# Substitutions in a minibinder against a Streptomyces nuclear transport factor 2 family protein

The target is a nuclear transport factor 2 family protein from an unclassified Streptomyces.

Target sequence: MVALWEQHTANGFVVKDADLAAATMVEGASVMHLPTMSGGFGKNYLRGYYRGVFTPGIPRNTTAETVDRSVGSDSLIEEIIMRMPHDQEIPFLLPGPAATGRTVEVPLVVVVKFRDGLMASERLYRDQAAVLAQIGLITAEDLPMAEFTEAARFLRDEVMS

Starting binder sequence: MSALQRMKIRHAVDMAKNVVDAKDELKRVLESSASSDADKKKARKNLANNQEDFKVAVEAVKQ

A model of the two together, with the target as the first chain:
């Protein structure tokens, strides 16, 4: 499971090959970025999604930090902080807004299910308010939320260390 | 319109744009004296891949 998940993410992020990313999935697989409802259903559909939406939508110099990982018998949950320069439109994260030139730290949780040794589903939950505040679309001080820098400090100091 | 139907339609629009871009790139490669046979083969394959993605996207909208 862990090796397959890591291969799937490397094929999407590092290798940027939609055929290789799809090869880790079952025929009826699903991927959904829930805050923006970006993704799809079916291996052939998802191959086009990776080739035409997801992979081109990843800014250069995007990095990821694993905060924690929980592994079940047929499932994996991973807590991640993604760091993305907003130097292009990022359709799965920020559909519509043009590049702001800001770097965004994206806190997310991915729930992955496996079947027959392949990925069956991937659901991504994110602190979308933190993303919107960092690009200036909302002001955290006016809302019942914390600045993400506080949450990131907690995760790095108390969970990752 | 449902969120899922909006997603499918947006995806189909993105795939249509990718077909147009792939056709433009193939034209550029075929018209350039600097293009190798490998460059031309890659551009033709890329167009075929994008055309298949668009076909799949359109079928998903009909569902």

All structures and changes in binding described here are computational predictions, not laboratory measurements.

## Binder helix 1 along the target loop around M37 and F41

K8R leaves predicted affinity essentially unchanged. K8, in the binder's first helix, only grazes target Y45, and arginine makes similarly marginal contact with Y45 and F41. Exchanging one long, positive side chain for another appears to matter little at this edge of the interface, and the starting design remains the current lead.

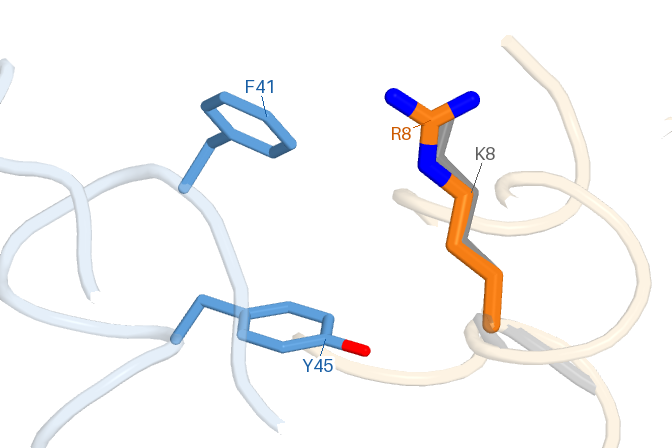
Binder K8R beside target F41 and Y45, with the old side chain in gray, the new one in orange and target residues in blue. In every panel, a dashed line is a polar contact in that particular model; the discussion ignores those that don't recur across predictions.

The neighboring substitution M7E is predicted to destabilize the complex severely. Binder M7 lies against target M32, M37, G39, G40 and F41, whereas the glutamate variant cannot be placed reliably on the target. A surface of methionines, glycines and an aromatic ring probably offers little compensation for stripping water from a charged group.

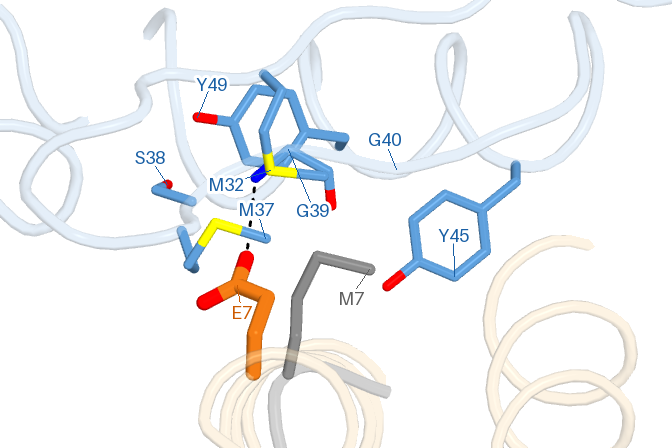
Binder M7E with target M32, the M37 to G40 loop segment, Y45 and Y49.

## Binder helix 2 against target N44, Y45 and R51

Combining R10V in helix 1 with V56S in helix 2 gives much lower predicted affinity. In the current lead, R10 brushes target P95 and V56 rests on target N44 and Y45. The variant has no dependable binding geometry. Loss of nonpolar packing at position 56 is a plausible cause, but this pair does not separate the two substitutions.

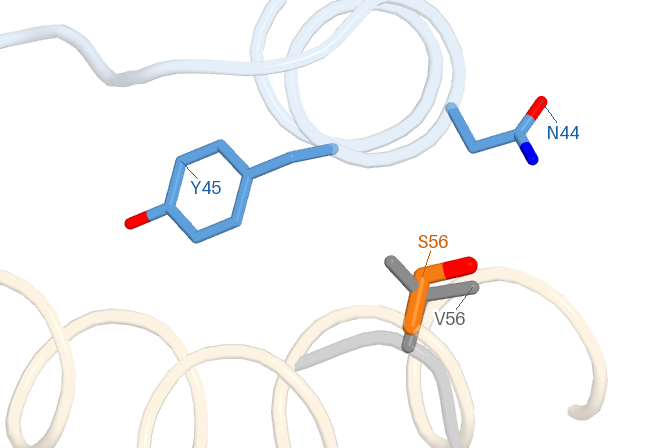
Binder V56S beside target N44 and Y45.

With V56Y alone, the modelled interface is about as good as before. Tyrosine keeps the contact with target N44 but gives up the one with Y45. The position evidently has room for a large ring, whose surface may make up for the lost valine packing. The current lead retains V56.

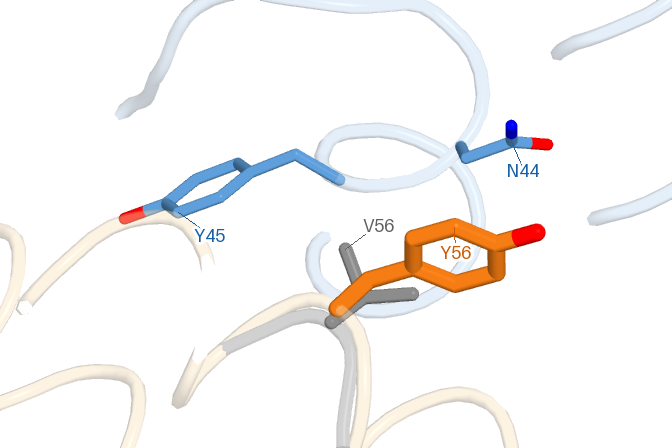
Binder V56Y beside target N44 and Y45.

V13Q and N50H together are predicted to stabilize the complex. Position 13 in helix 1 makes no persistent target contact as either residue. In helix 2, N50 also lacks one, but H50 packs against target R51, as a flat ring can against arginine. This new contact may explain the gain, although neither substitution is tested alone. Both are carried forward in the current lead.

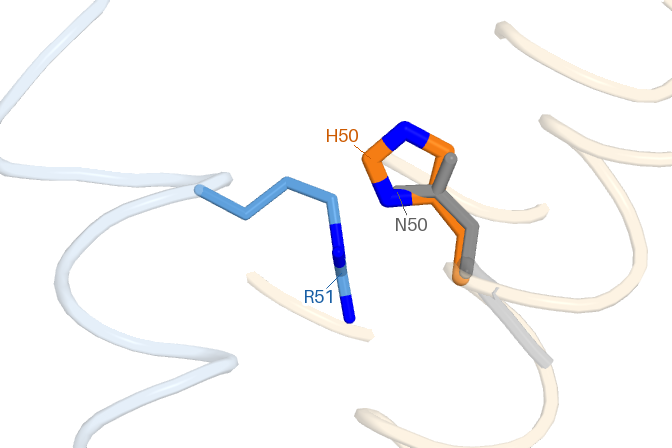
Binder N50H beside target R51.

## Both binder helices along the target helix

The modelled interface deteriorates sharply with H11Q and N49D. Binder H11, in helix 1, sits against target Y45 and Y49. Glutamine keeps the Y45 contact and forms a hydrogen bond to the backbone of target F41, but loses Y49. In helix 2, binder position 49 touches target R51 before and after, with no salt bridge from the new aspartate. Removing a ring from beside the tyrosines may be the main cost, though N49D could contribute.

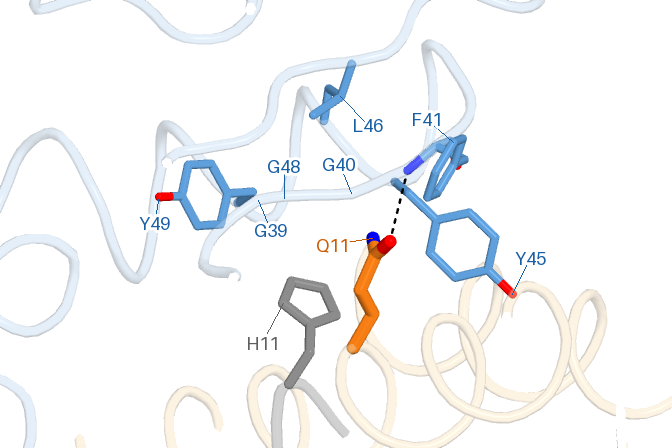
Binder H11Q with nearby target residues, including F41, Y45 and Y49.

M15L, further along helix 1, lowers predicted affinity. Methionine spans target G48 and G52, while leucine reaches only G52. These glycines lie a turn apart and leave a flat patch on the target helix, which the shorter, branched leucine seems to cover less well.

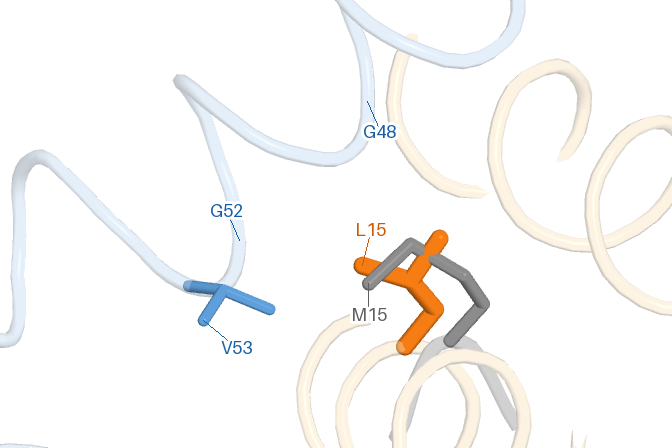
Binder M15L opposite target G48, G52 and V53.

The variant carrying R10E and V56D is predicted to destabilize the complex. In the current lead, R10 donates a hydrogen bond to the backbone of target T36, and glutamate makes no lasting contact in its place. D56 stays against target N44 but loses Y45. Either loss could matter, since a carboxylate replaces neither arginine's donor groups nor valine's nonpolar surface.

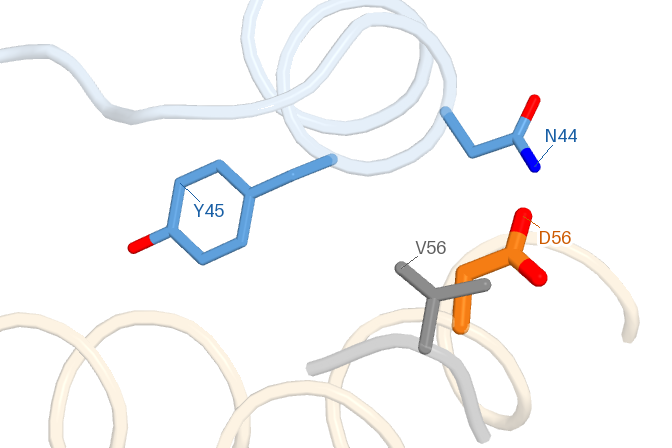
Binder V56D beside target N44 and Y45.

Predicted affinity is also lower for M15F with A60G. Phenylalanine keeps target G48 and G52 and adds Y49 and V53, while glycine removes the contact that A60, near the end of helix 2, makes with target Y45. Other contacts in helix 1 rearrange: M7 exchanges target M32 and G39 for P95, R10 gains a salt bridge to target E89, and H11 trades packing against target Y45 for a hydrogen bond to S38. Reduced coverage of Y45, or glycine's tendency to loosen a helix, may outweigh the additions, but the phenylalanine could itself be a poor fit.

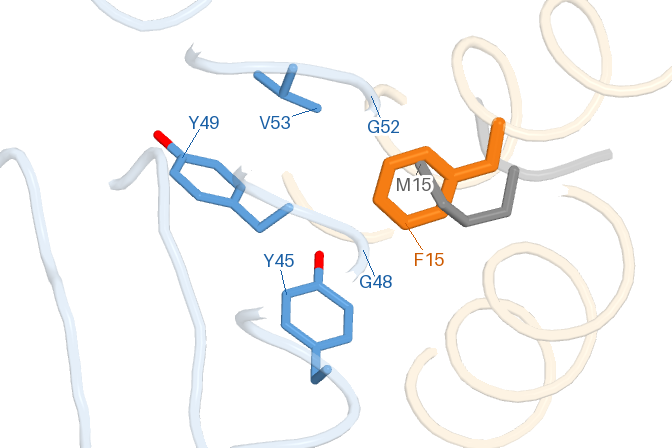
Binder M15F with target Y45, G48, Y49, G52 and V53.

On its own, V56S causes a large drop in predicted affinity. Where valine packs against target N44 and Y45, serine hardly reaches either. The substitution is therefore damaging without any change at R10. Given that tyrosine is tolerated, the position appears to need more bulk and nonpolar surface than serine supplies.

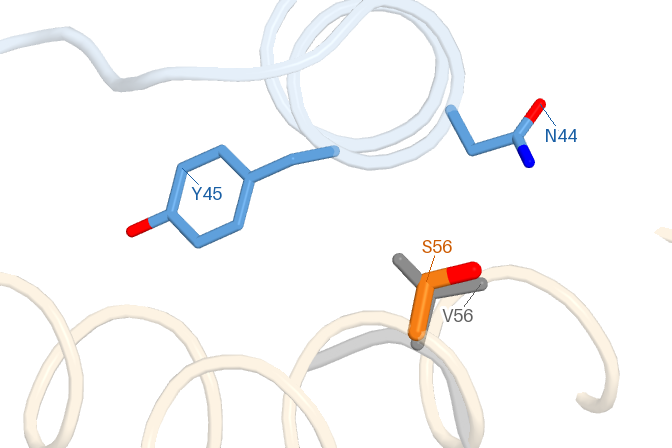
Binder V56S with target residues N44 and Y45.

H11K is predicted to destabilize the complex greatly. Histidine lies against target Y45 and Y49, but the lysine variant yields no trustworthy bound arrangement, so its contacts cannot be read. A flexible, charged chain is probably a poor substitute for a compact ring in this aromatic setting.

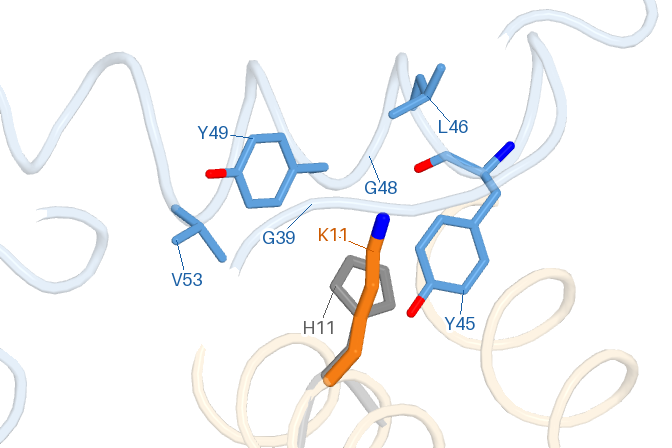
Binder H11K, superimposed on the earlier design's pose, with target residues including G39, Y45, Y49 and V53.

When R10Q accompanies V56A, the modelled interface deteriorates markedly. Glutamine loses the hydrogen bond to the backbone of target T36, and alanine retains target N44 but not Y45. The result fits a need for bulk at binder position 56, although the share due to R10Q is unknown.

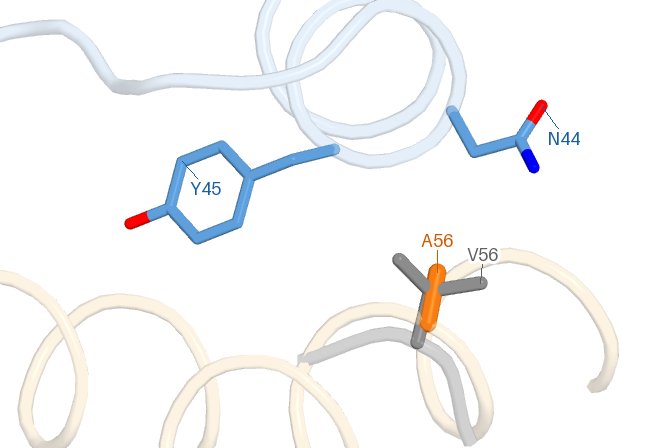
Binder V56A beside target N44 and Y45.

## The target surface from G48 to V53 and its surroundings

D14I in helix 1 raises predicted affinity. Aspartate only skims target V53, whereas isoleucine packs against it. Matching a nonpolar side chain to the valine, and removing a charge from beside it, likely accounts for the gain, which comes even though binder V56 loses contact with target N44. D14I joins V13Q and N50H in the current lead.

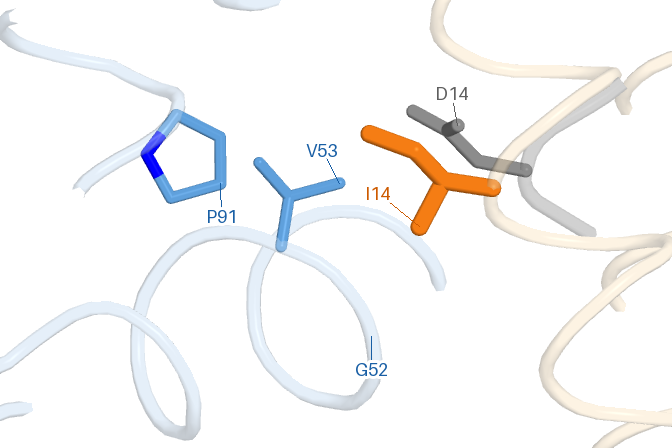
Binder D14I with target G52, V53 and P91.

With D53W in helix 2, predicted affinity is far lower. Binder D53 rests on target G48 and forms a salt bridge with R51, and tryptophan touches both residues but cannot pair with the charge. In helix 1, M7 moves from target M32 and G39 to P95, and H11 leaves target Y45 to pack and hydrogen bond with S38. The lost salt bridge is the simplest explanation, possibly compounded by the bulky ring displacing the binder.

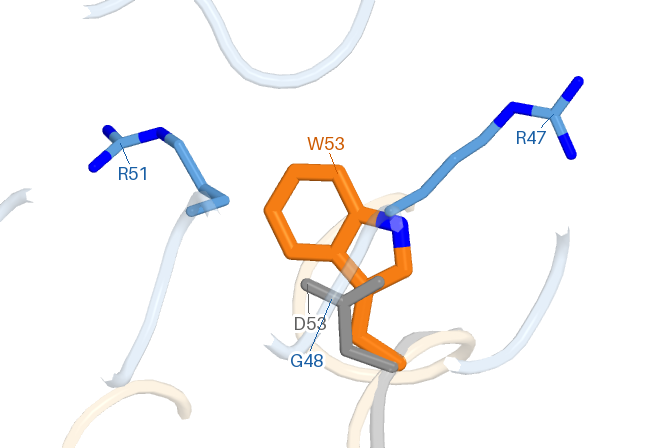
Binder D53W with target R47, G48 and R51.

The modelled interface improves with M15H. In the current lead, methionine contacts only target G52, while histidine covers both G48 and G52. Binder H11 also gains target G39 and replaces its packing against Y45 with a hydrogen bond, and M7 exchanges target M32 and G39 for P95. That M7 shift also occurs in variants with lower predicted affinity, so the fit of a small, flat ring over the glycines is a likelier explanation. M15H is carried forward.

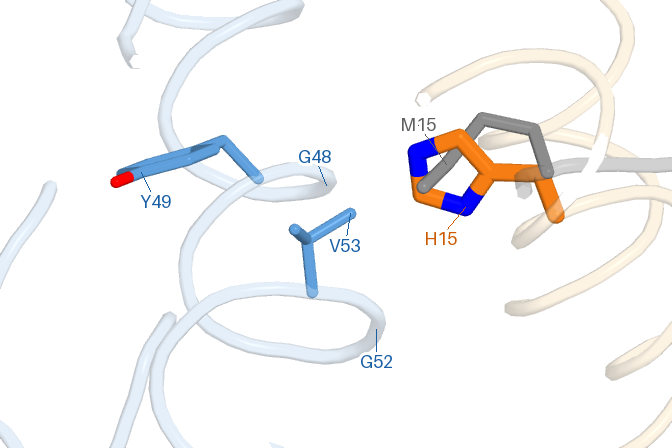
Binder M15H opposite target G48, Y49, G52 and V53.

Together, I14L and H15F are predicted to destabilize the complex. I14 now nestles against target V53 and P91, but leucine makes only glancing contact with G52 and V53. F15 keeps both glycines and adds target V53. Elsewhere, binder H50 and V56 regain target R51 and N44, respectively, while R10 loses its salt bridge to target E89 and its contact with P95, and H11 loses target G39. Side-chain shape seems to matter more here than hydrophobicity alone, though the cost cannot be assigned to either substitution.

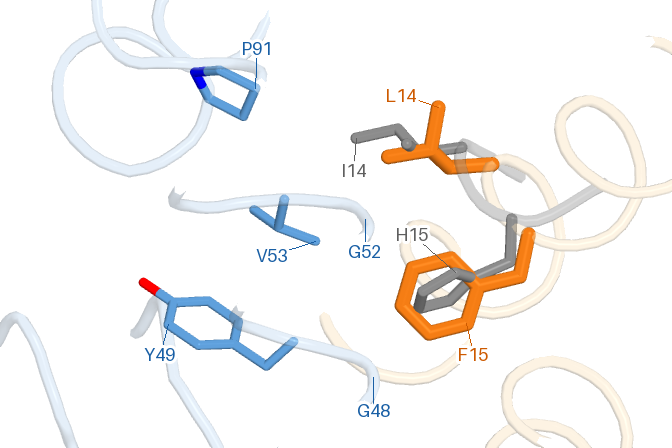
Binder I14L and H15F with target G48, Y49, G52, V53 and P91.

K17R has no appreciable effect on predicted affinity. Neither lysine nor arginine at this helix 1 position engages the target consistently, and the charge is conserved. The current lead keeps K17.

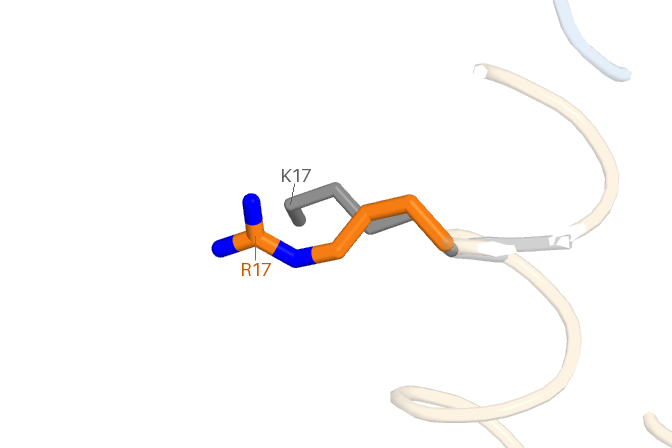
Binder K17R, with no target residue near enough to be drawn.

The modelled interface holds steady with H11F and F54L. Phenylalanine at position 11 preserves the contacts with target G39, Y49 and V53 and adds S38, but lacks the hydrogen bond to Y45. Binder R10 also loses contact with target P95. Position 54 in helix 2 has no sustained target contact in either form. Set beside the glutamine and lysine variants, this suggests that a ring is the important feature at position 11. Neither substitution is retained.

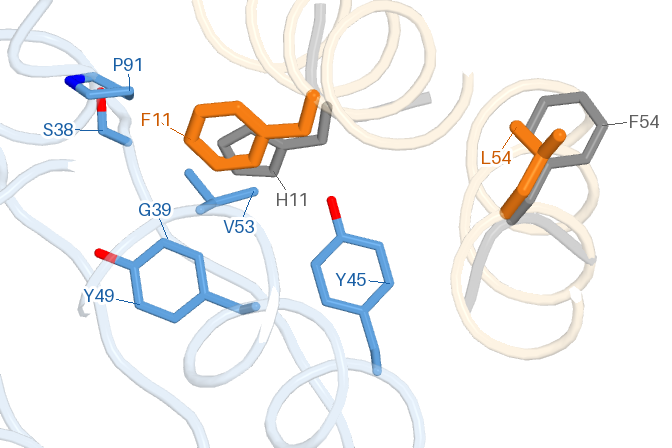
Binder H11F and F54L, with target S38, G39, Y45, Y49, V53 and P91.

## The interface as a whole

The best design overall carries V13Q, D14I, M15H and N50H. Its predicted affinity is much higher than that of the starting design, and its interface is modelled with confidence.

Final binder sequence: MSALQRMKIRHAQIHAKNVVDAKDELKRVLESSASSDADKKKARKNLANHQEDFKVAVEAVKQ

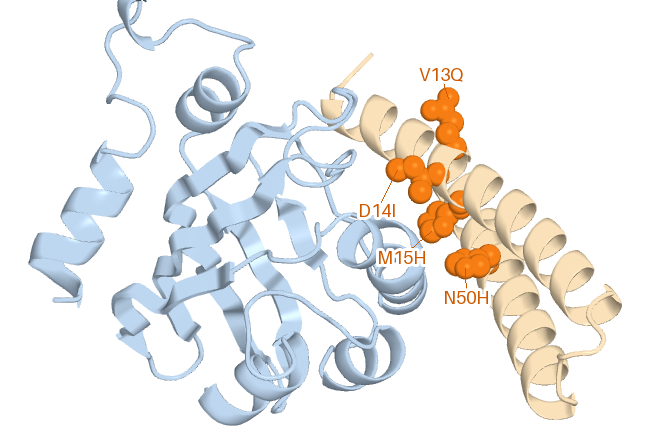
The final complex, with the target in pale blue, the binder in pale orange and side chains that differ from the start as orange spheres.

Along binder helix 1, the predictions favor nonpolar and ring-shaped side chains fitted closely to the target. A3 and L4 cover target M37 and F41, and methionine at position 7 lies against target M37, S38 and P95. Position 11 suits histidine or phenylalanine beside target Y49, position 14 suits isoleucine against target V53 and P91, and position 15 suits histidine over target G48 and G52. Polar contacts flank this packing: R10 pairs with target E89, and N18 forms a hydrogen bond to the backbone of target G52. The roles of A3, L4 and N18 rest on contacts alone, and R10 is never varied by itself.

On helix 2, the predictions favor aspartate at position 53 to pair with target R51, which binder N49 also touches. Position 56 does best with valine or tyrosine, and in the final design V56 and A60 cover target Y45.

The predictions argue against glutamate at binder position 7, lysine at 11, leucine at 15, tryptophan at 53 and serine at 56. With less certainty, because they appear only in paired substitutions, they also disfavor replacing R10 and introducing glutamine at 11, leucine at 14, phenylalanine at 15, aspartate at 49, alanine or aspartate at 56, or glycine at 60. Overall, they favor a binder that matches the shape of the target's glycine, tyrosine and valine surface while keeping the salt bridge to R51.